Biochemist: The target is an XRE family helix-turn-helix transcriptional regulator, or possibly one domain of it: MGMSLKVTCIDTITHNMKGGDKMHRIEMQQARKSLGKSQRVMSIELELSESYIRQIEYGVKEPGGKTMLKISKYLGVPAEILFKDLLS

The starting binder is an antibody Fv, with heavy (HC) and light (LC) chains each numbered sequentially: VH: QVQLVQSGAEMKKPGSSVKVSCKASGGAFNRILIDWVRQAPGQGLEWMGGIDLSDGNTKYAEKFQGRLTITADRATNTAYMELSSLRFEDTAIYYCARSFPLGIGTYVIFYWGQGTLVTVSS VL: DIVMTQSPLSLPVTPGEPASISCRSNQSLLHSDGKNNLNWYLQRPGQSPQVLIYFASSRYPGVPDRFSGSGSGTDFTLKISRVEAEDVGVYYCMQSLEFPFTFGPGTKVDIK

Predicted structure:
């Protein structure tokens, strides 16, 4: 099974910093990048699928509480910041 | 929840040193970054320096280089600042603050300790 | 060091009315990643500072939506759409683009 990394140019989160209706989790993306980790590497290290990590980061998926805490510990950022759309 | 608890107020004489502690608690994070910021009476906020508790790396504002030492105890998640050769102008509230890396070389302070008043007087 | 300025330094307000605070830097705060490293803090009387806004316009969780931040590069604005009594205090902008981190001089907001 090949874990090919397909980098897509659908990451428009950095251009939409204004508050509003977007569910994109920009703080998650920025925290991941600060560690120098791709979505693929992060997924391997957390034992989650790359697609799932991507969908969480883009606001498509709502992870359960246990997964939120794993991501928070991994990234070094409080879950309420990473998932502020869910943990208001 | 993330909390920063600082040691109590200090009364110091000119020429002496003060050591202030800051214990970080709440959450299980792989990385803890502590900054020190002071505020003289009636004045604004002044960043002094910071430390990454994971590796002990420090940064200092040039103004404090040579007088300020920031250390940490990783076992207790506690940062310390020690300011030597105290002057009357060092009378201030000293805050620890916790920053978080949200981008390459980018940090944001989200949490502040309660502050520690250090009074330097004869 | 990046120099931060704020205007006005003192802002008397009437409850229910809007308020606006300007922050300016002598260097662009726009990072190569597209984010402005400008943050806003409120220090209420007798309290520690607390975060309101990060990345120029991102509201910290739990901060009321009457607070909004805008701007890019060197010019930034914090707006309070309808001032409340609890909004009294000193508002600081801070750049976190490069060390040493530097704050504006503060804007004291008080009820007139």
């Amino acid at each position: 099974m090949g874990m090919s990394l397909k980098v897509t140019c659908i990451d428009t989160i950095t251009h939409n910093m204004k508050g509003g209706d977007k569910m994109h989790r920009i703080e998650m993306q920025q925290a991941r990048k600060s560690l120098g980790k791709s979505q693929r590497v992060m997924s391997i290290e957390l034992e989650l699928s790359e697609s799932y990590i991507r969908q969480i980061e883009y606001g498509v998926k709502e992870p359960g509480g246990k997964t939120m805490l794993k991501i928070s510990k991994y990234l070094g950022v409080p879950a309420e910041i990473l998932f502020k759309d869910l943990l208001s | 929840q993330v909390q920063l608890v600082q040691s109590g107020a200090e009364m110091k004489k000119p020429g002496s040193s003060v050591k202030v502690s800051c214990k970080a608690s709440g959450g299980a994070f792989n990385r803890i970054l502590i900054d020190w910021v002071r505020q003289a009476p009636g004045q604004g906020l002044e960043w002094m320096g910071g430390i990454d508790l994971s590796d002990g790396n420090t940064k200092y504002a040039e103004k404090f280089q040579g007088r300020l030492t920031i250390t940490a105890d990783r076992a207790t998640n506690t940062a310390y600042m020690e300011l030597s050769s105290l002057r009357f102008e060092d009378t201030a509230i000293y805050y620890c603050a916790r920053s978080f890396p949200l981008g390459i070389g980018t940090y944001v302070i989200f949490y502040w300790g309660q502050g520690t008043l250090v009074t330097v007087s004869s | 060091d990046i120099v931060m300025t704020q205007s006005p330094l003192s802002l008397p307000v009437t409850p229910g009315e809007p308020a606006s605070i300007s922050c300016r830097s002598n260097q662009s705060l726009l990072h190569s990643d597209g984010k402005n490293n400008l943050n806003w803090y409120l220090q209420r009387p007798g309290q520690s500072p607390q975060v309101l806004i990060y990345f120029a316009s991102s509201r910290y969780p739990g901060v009321p939506d009457r607070f909004s931040g805008s701007g890019s590069g060197t010019d930034f604005t914090l707006k309070i759409s309808r001032v409340e009594a609890e909004d009294v205090g000193v508002y600081y902008c801070m750049q976190s683009l490069e060390f040493p981190f530097t704050f504006g001089p503060g804007t004291k907001v008080d009820i007139k």

How does it sit?

Structural biologist: All structures and outcomes here come from prediction, with nothing measured at the bench. HC loops cover the target's Gly76, Val77 and Pro78 and reach the helices on either side, at Glu27, Gln30, Lys73 and Ile81. The LC meets Glu27, Gln30, Ile81 and Lys84. Each step is compared with the working design, the best so far.

Biochemist: The first change is HC F110M, in CDR-H3, where the ring rests against target Ile81. What happens?

Structural biologist: The modelled interface holds level, so Phe110 stays. Methionine also reaches Ile81, and its long hydrophobic chain probably stands in for the ring.

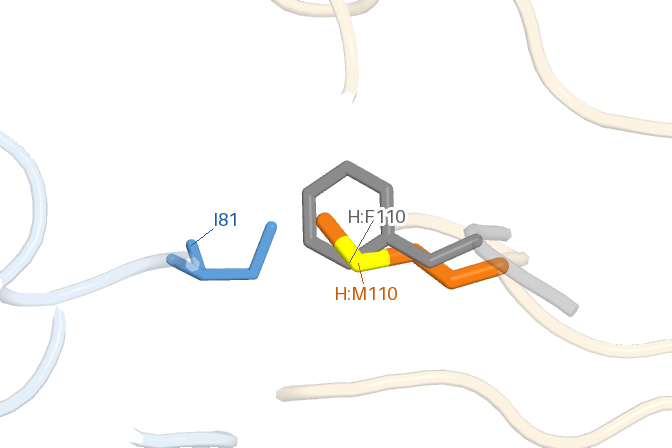
HC F110M beside Ile81, with the old side chain gray, the new one orange and target residues blue. Here and below, any dashes link polar atoms that lie close in one sampled model; the text counts only contacts that most of the models share.

Biochemist: And LC R59Q? This CDR-L2 arginine hydrogen-bonds to target Lys84 through its backbone.

Structural biologist: The modelled interface is about the same, and Arg59 remains. Glutamine only grazes Lys84, suggesting that this bond and the arginine's charge count for little.

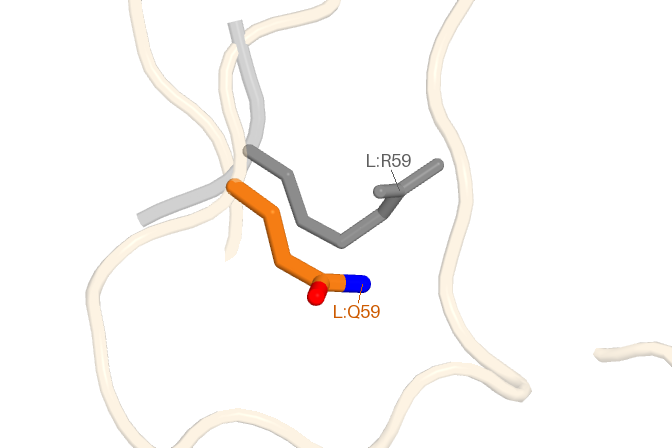
LC R59Q, with no target residue near enough to draw.

Biochemist: Next door, Tyr60 lies against target Ile81. What about LC Y60K?

Structural biologist: There is no real shift in the modelled interface, so the change is set aside. Lysine keeps the Ile81 contact, perhaps through its aliphatic stem, while HC Tyr111 loses touch with target Pro78.

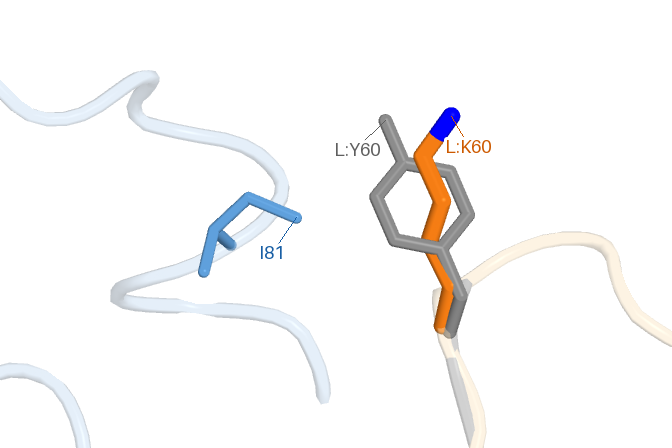
LC Y60K near Ile81, with the old binder laid onto the new pose.

Biochemist: Framework Tyr54 leans on target Glu27 and hydrogen-bonds to both it and Lys84. How does LC Y54W fare?

Structural biologist: The modelled interface deteriorates, and tyrosine stays. The variant cannot be placed reliably. Tryptophan is bulkier and lacks the hydroxyl, so it probably cannot bridge those charged residues.

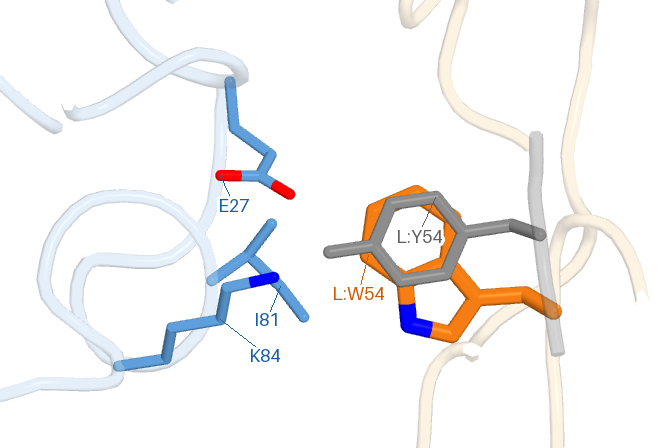
LC Y54W with Glu27, Ile81 and Lys84.

Biochemist: In CDR-H3, Leu102 nestles against target Glu27 and Val77. What does HC L102V do?

Structural biologist: It makes the modelled interface deteriorate and is dropped. The binding position becomes uncertain. Valine, shorter and branched nearer the backbone, may fail to fill the space between those residues.

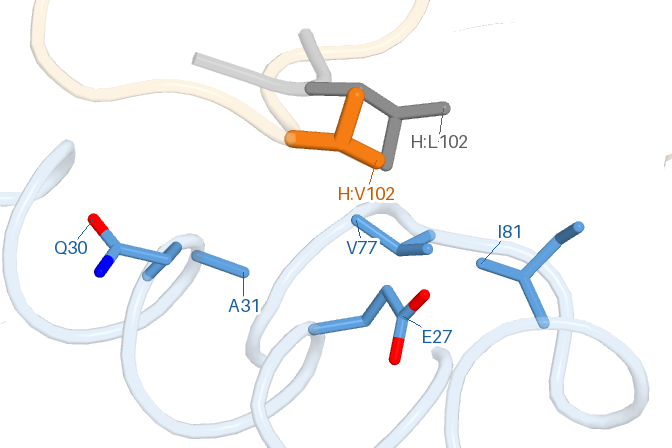
HC L102V among Glu27, Gln30, Ala31, Val77 and Ile81.

Biochemist: Then HC A28S, in CDR-H1, where alanine just brushes target Lys73?

Structural biologist: The modelled interface is essentially unchanged, so Ala28 stays. Serine brushes Lys73 too, and its hydroxyl seems to find no partner at this edge.

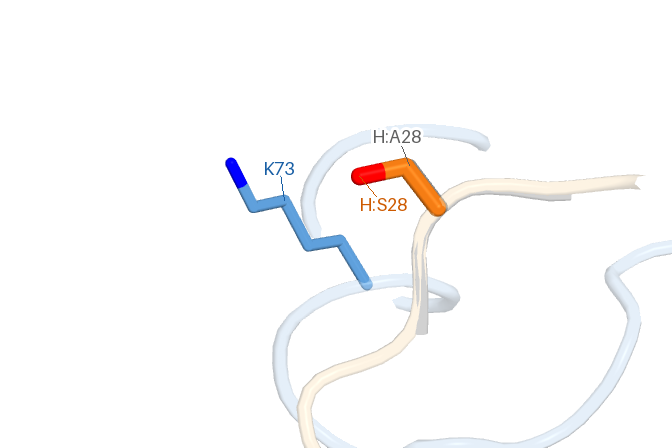
HC A28S beside Lys73.

Biochemist: In the same loop, Arg31 skims target Gly76. What comes of HC R31N?

Structural biologist: The modelled interface improves, and Asn31 enters the working design. It only grazes target Leu35, but HC Gly103 gains a backbone hydrogen bond to target Ser34. Removing a long, charged side chain may let the loops settle closer.

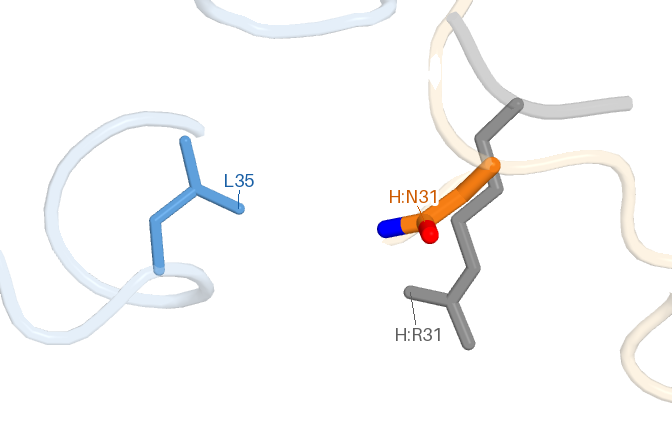
HC R31N beside Leu35.

Biochemist: Back to the ring on target Ile81: what about HC F110L?

Structural biologist: Here the modelled interface deteriorates sharply, with no dependable docking, and Phe110 stays. Since methionine is tolerated in the starting design, hydrophobicity alone seems insufficient. Leucine may lack the reach or shape.

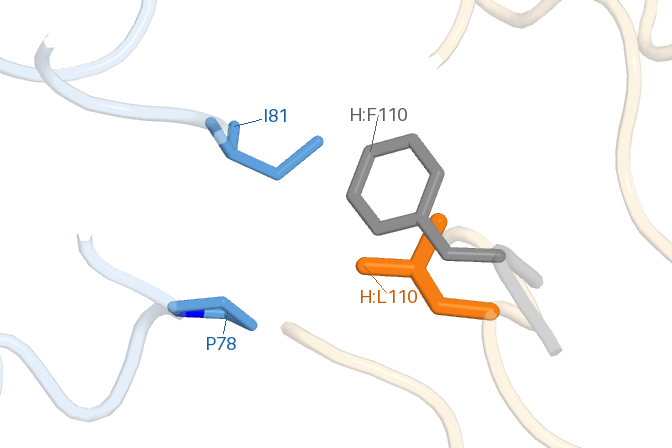
HC F110L with Pro78 and Ile81.

Biochemist: Phe100 in CDR-H3 covers target Val77 and Pro78. What follows from HC F100Y?

Structural biologist: The modelled interface deteriorates, so phenylalanine remains. Tyrosine keeps both contacts and adds Gly76, so the contacts don't explain the loss. Burying a hydroxyl against this nonpolar patch may be costly.

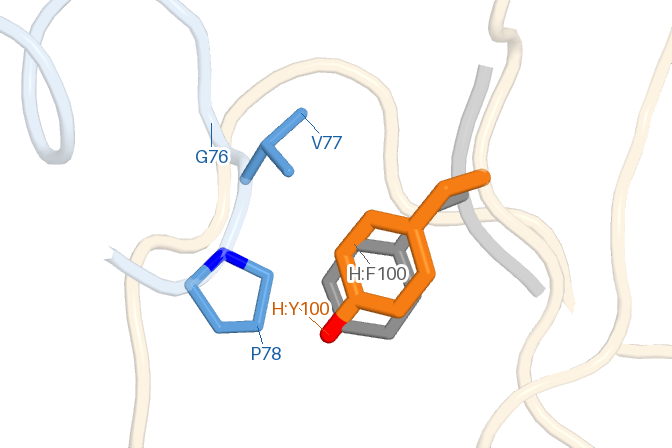
HC F100Y with Gly76, Val77 and Pro78.

Biochemist: Pro61 in CDR-L2 sits against target Ile81 and Lys84. And LC P61I?

Structural biologist: The modelled interface improves greatly, and the working design takes Ile61. It spreads across target Glu80, Lys84, Leu87 and Ser88. HC Tyr111 gains a hydrogen bond to Glu80, while LC Tyr60 eases off Ile81. The larger hydrophobic side chain probably suits Leu87 and the stem of Lys84, and losing proline may also free the backbone.

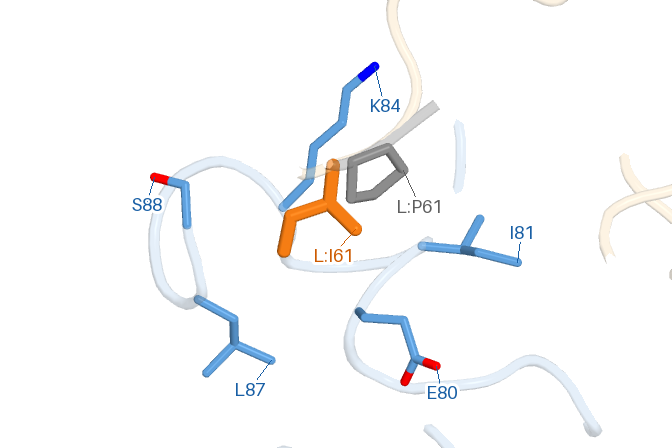
LC P61I with Glu80, Ile81, Lys84, Leu87 and Ser88.

Biochemist: Tyr60 now only skims target Glu80 and Ile81. What does LC Y60K do in this setting?

Structural biologist: This time the modelled interface deteriorates, and Tyr60 stays. Lysine finds no lasting contact and the binder shifts, with HC Phe100 gaining target Ile81 and HC Leu102 losing Val77. The ring may now help support the loop beside Ile61. A change's effect can depend on its neighbours.

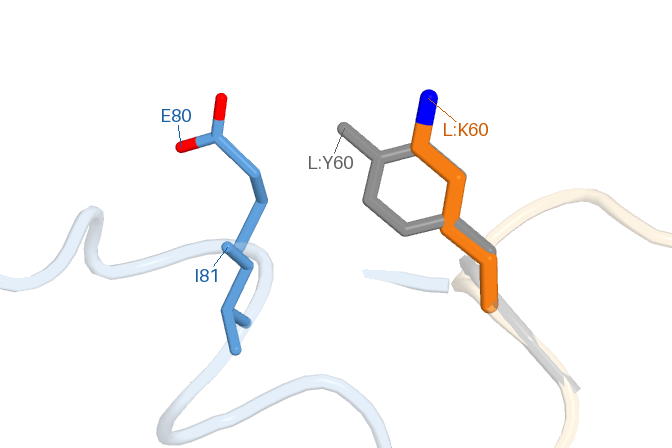
LC Y60K near Glu80 and Ile81.

Biochemist: Leu102 currently contacts target Glu27, Ala31 and Val77. How about HC L102Q?

Structural biologist: A steep deterioration of the modelled interface keeps leucine in place. No trustworthy arrangement emerges. Glutamine has the length but brings a polar amide to a largely nonpolar spot. Taken with valine, this suggests both shape and hydrophobicity matter.

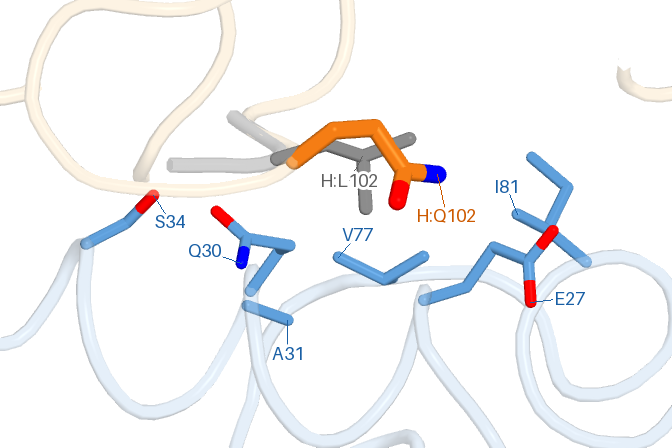
HC L102Q laid onto the earlier design's pose, with Glu27, Gln30, Ala31, Ser34, Val77 and Ile81.

Biochemist: And HC F110G, again at the ring against target Ile81?

Structural biologist: The modelled interface deteriorates severely, and the change is discarded. The binder has no well-defined placement. Glycine probably leaves Ile81 uncovered and loosens CDR-H3.

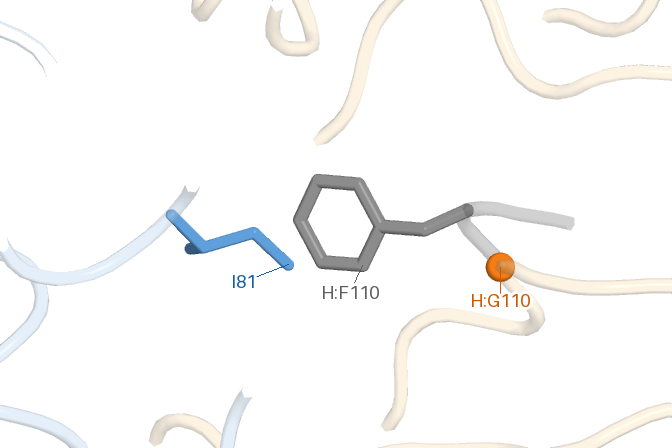
HC F110G beside Ile81.

Biochemist: What about HC A28L, at the alanine that brushes target Lys73?

Structural biologist: The modelled interface hardly moves, so alanine stays. Leucine does reach target Val77 and Pro78, but HC Phe29 and Phe100 already cover them, which may be why it adds nothing.

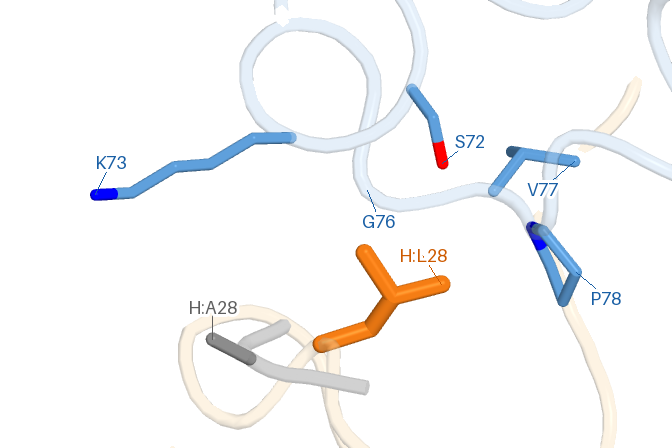
HC A28L with Ser72, Lys73, Gly76, Val77 and Pro78, the old binder laid onto the new pose.

Biochemist: Pro101 in CDR-H3 lightly touches target Ala31, Ser34 and Val77. What happens with HC P101S?

Structural biologist: The modelled interface deteriorates markedly, and proline is retained. Serine hydrogen-bonds to target Ser34, LC Asp33 bonds to Gln30, and LC Tyr60 returns to Ile81. However, HC Leu102 loses Ala31 and HC Gly103 loses its Ser34 bond. Proline likely holds the loop in a shape that the new contacts cannot make up for.

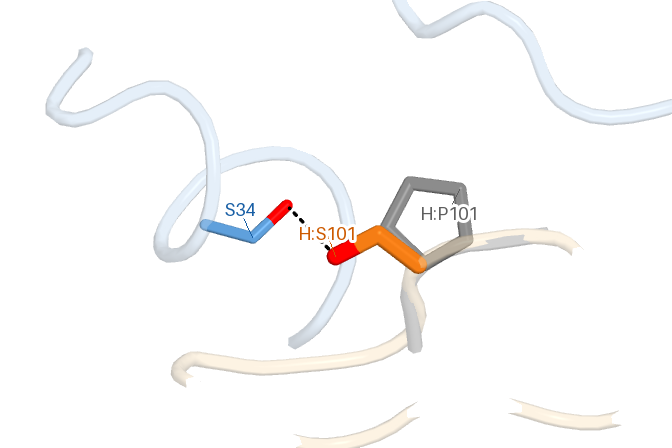
HC P101S beside Ser34, with the old binder laid onto the new pose.

Biochemist: Ser96 in CDR-L3 has no consistent contact with the target. What of LC S96N?

Structural biologist: The modelled interface improves, and Asn96 joins the working design. It makes no lasting contact either, but LC Phe55 now rests on target Gln30. The effect is presumably indirect, perhaps through the arrangement of neighbouring loops.

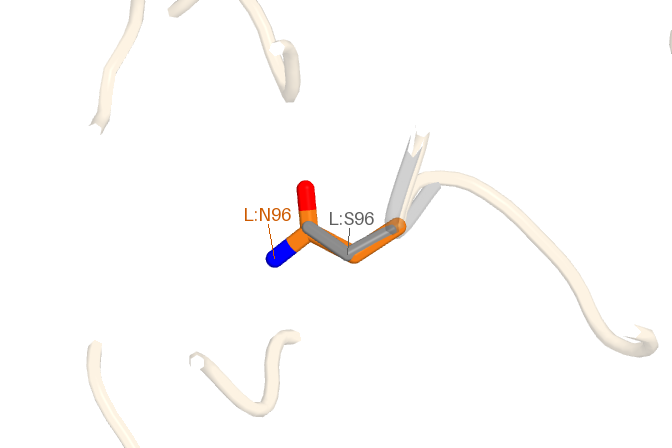
LC S96N, with the old binder laid onto the new pose and no target residue near enough to draw.

Biochemist: And LC Y60D, at the tyrosine skimming target Glu80 and Ile81?

Structural biologist: The modelled interface deteriorates heavily, so Tyr60 remains. Aspartate lies near Glu80 and the binder sits differently. Repulsion between the negative charges probably compounds the loss of the ring.

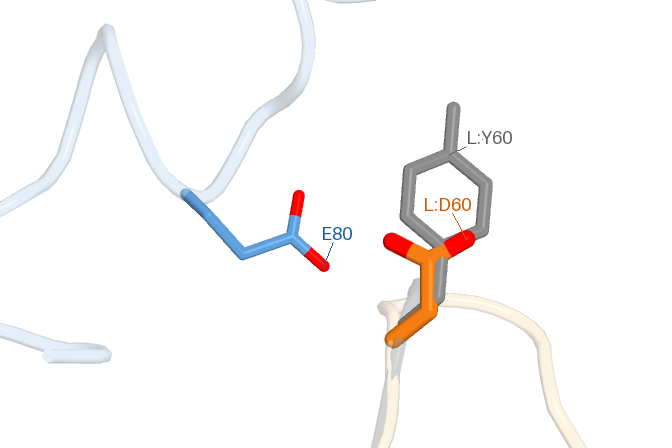
LC Y60D near Glu80, with the old binder laid onto the new pose.

Biochemist: Which design comes out best overall?

Structural biologist: The one carrying HC R31N, LC P61I and LC S96N: VH: QVQLVQSGAEMKKPGSSVKVSCKASGGAFNNILIDWVRQAPGQGLEWMGGIDLSDGNTKYAEKFQGRLTITADRATNTAYMELSSLRFEDTAIYYCARSFPLGIGTYVIFYWGQGTLVTVSS VL: DIVMTQSPLSLPVTPGEPASISCRSNQSLLHSDGKNNLNWYLQRPGQSPQVLIYFASSRYIGVPDRFSGSGSGTDFTLKISRVEAEDVGVYYCMQNLEFPFTFGPGTKVDIK

Its modelled interface is confidently predicted and greatly improved over the start. In this complex, HC Asn31 also hydrogen-bonds to the backbone of target Gly76.

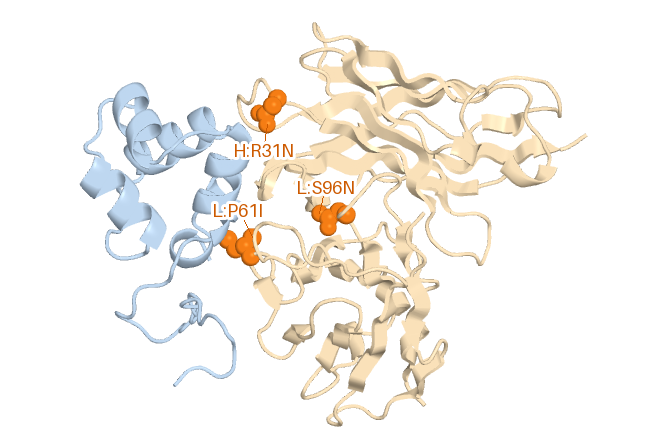
The whole final complex, target pale blue and binder pale orange, with side chains that differ from the start as orange spheres.

Biochemist: So what does this target want from a binder?

Structural biologist: The predictions favor nonpolar cover for its Val77, Pro78 and Ile81, supplied by HC Phe29, Phe100, Leu102 and Phe110, with HC Pro101 probably shaping the loop. They also favor isoleucine over proline at LC 61, reaching toward target Leu87. Around that core, LC Tyr54 hydrogen-bonds to target Glu27 and Lys84, HC Tyr111 to Glu80, and the HC Gly103 backbone to Gln30 and Ser34. Asparagine is preferred at HC 31 and LC 96, while HC 28 and LC 59 tolerate the changes tried.

They disfavor added polarity at HC 100 to 102, valine at HC 102, leucine or glycine at HC 110, and tryptophan at LC 54. With Ile61 in place, they also argue against a charge at LC 60, especially a negative one beside target Glu80.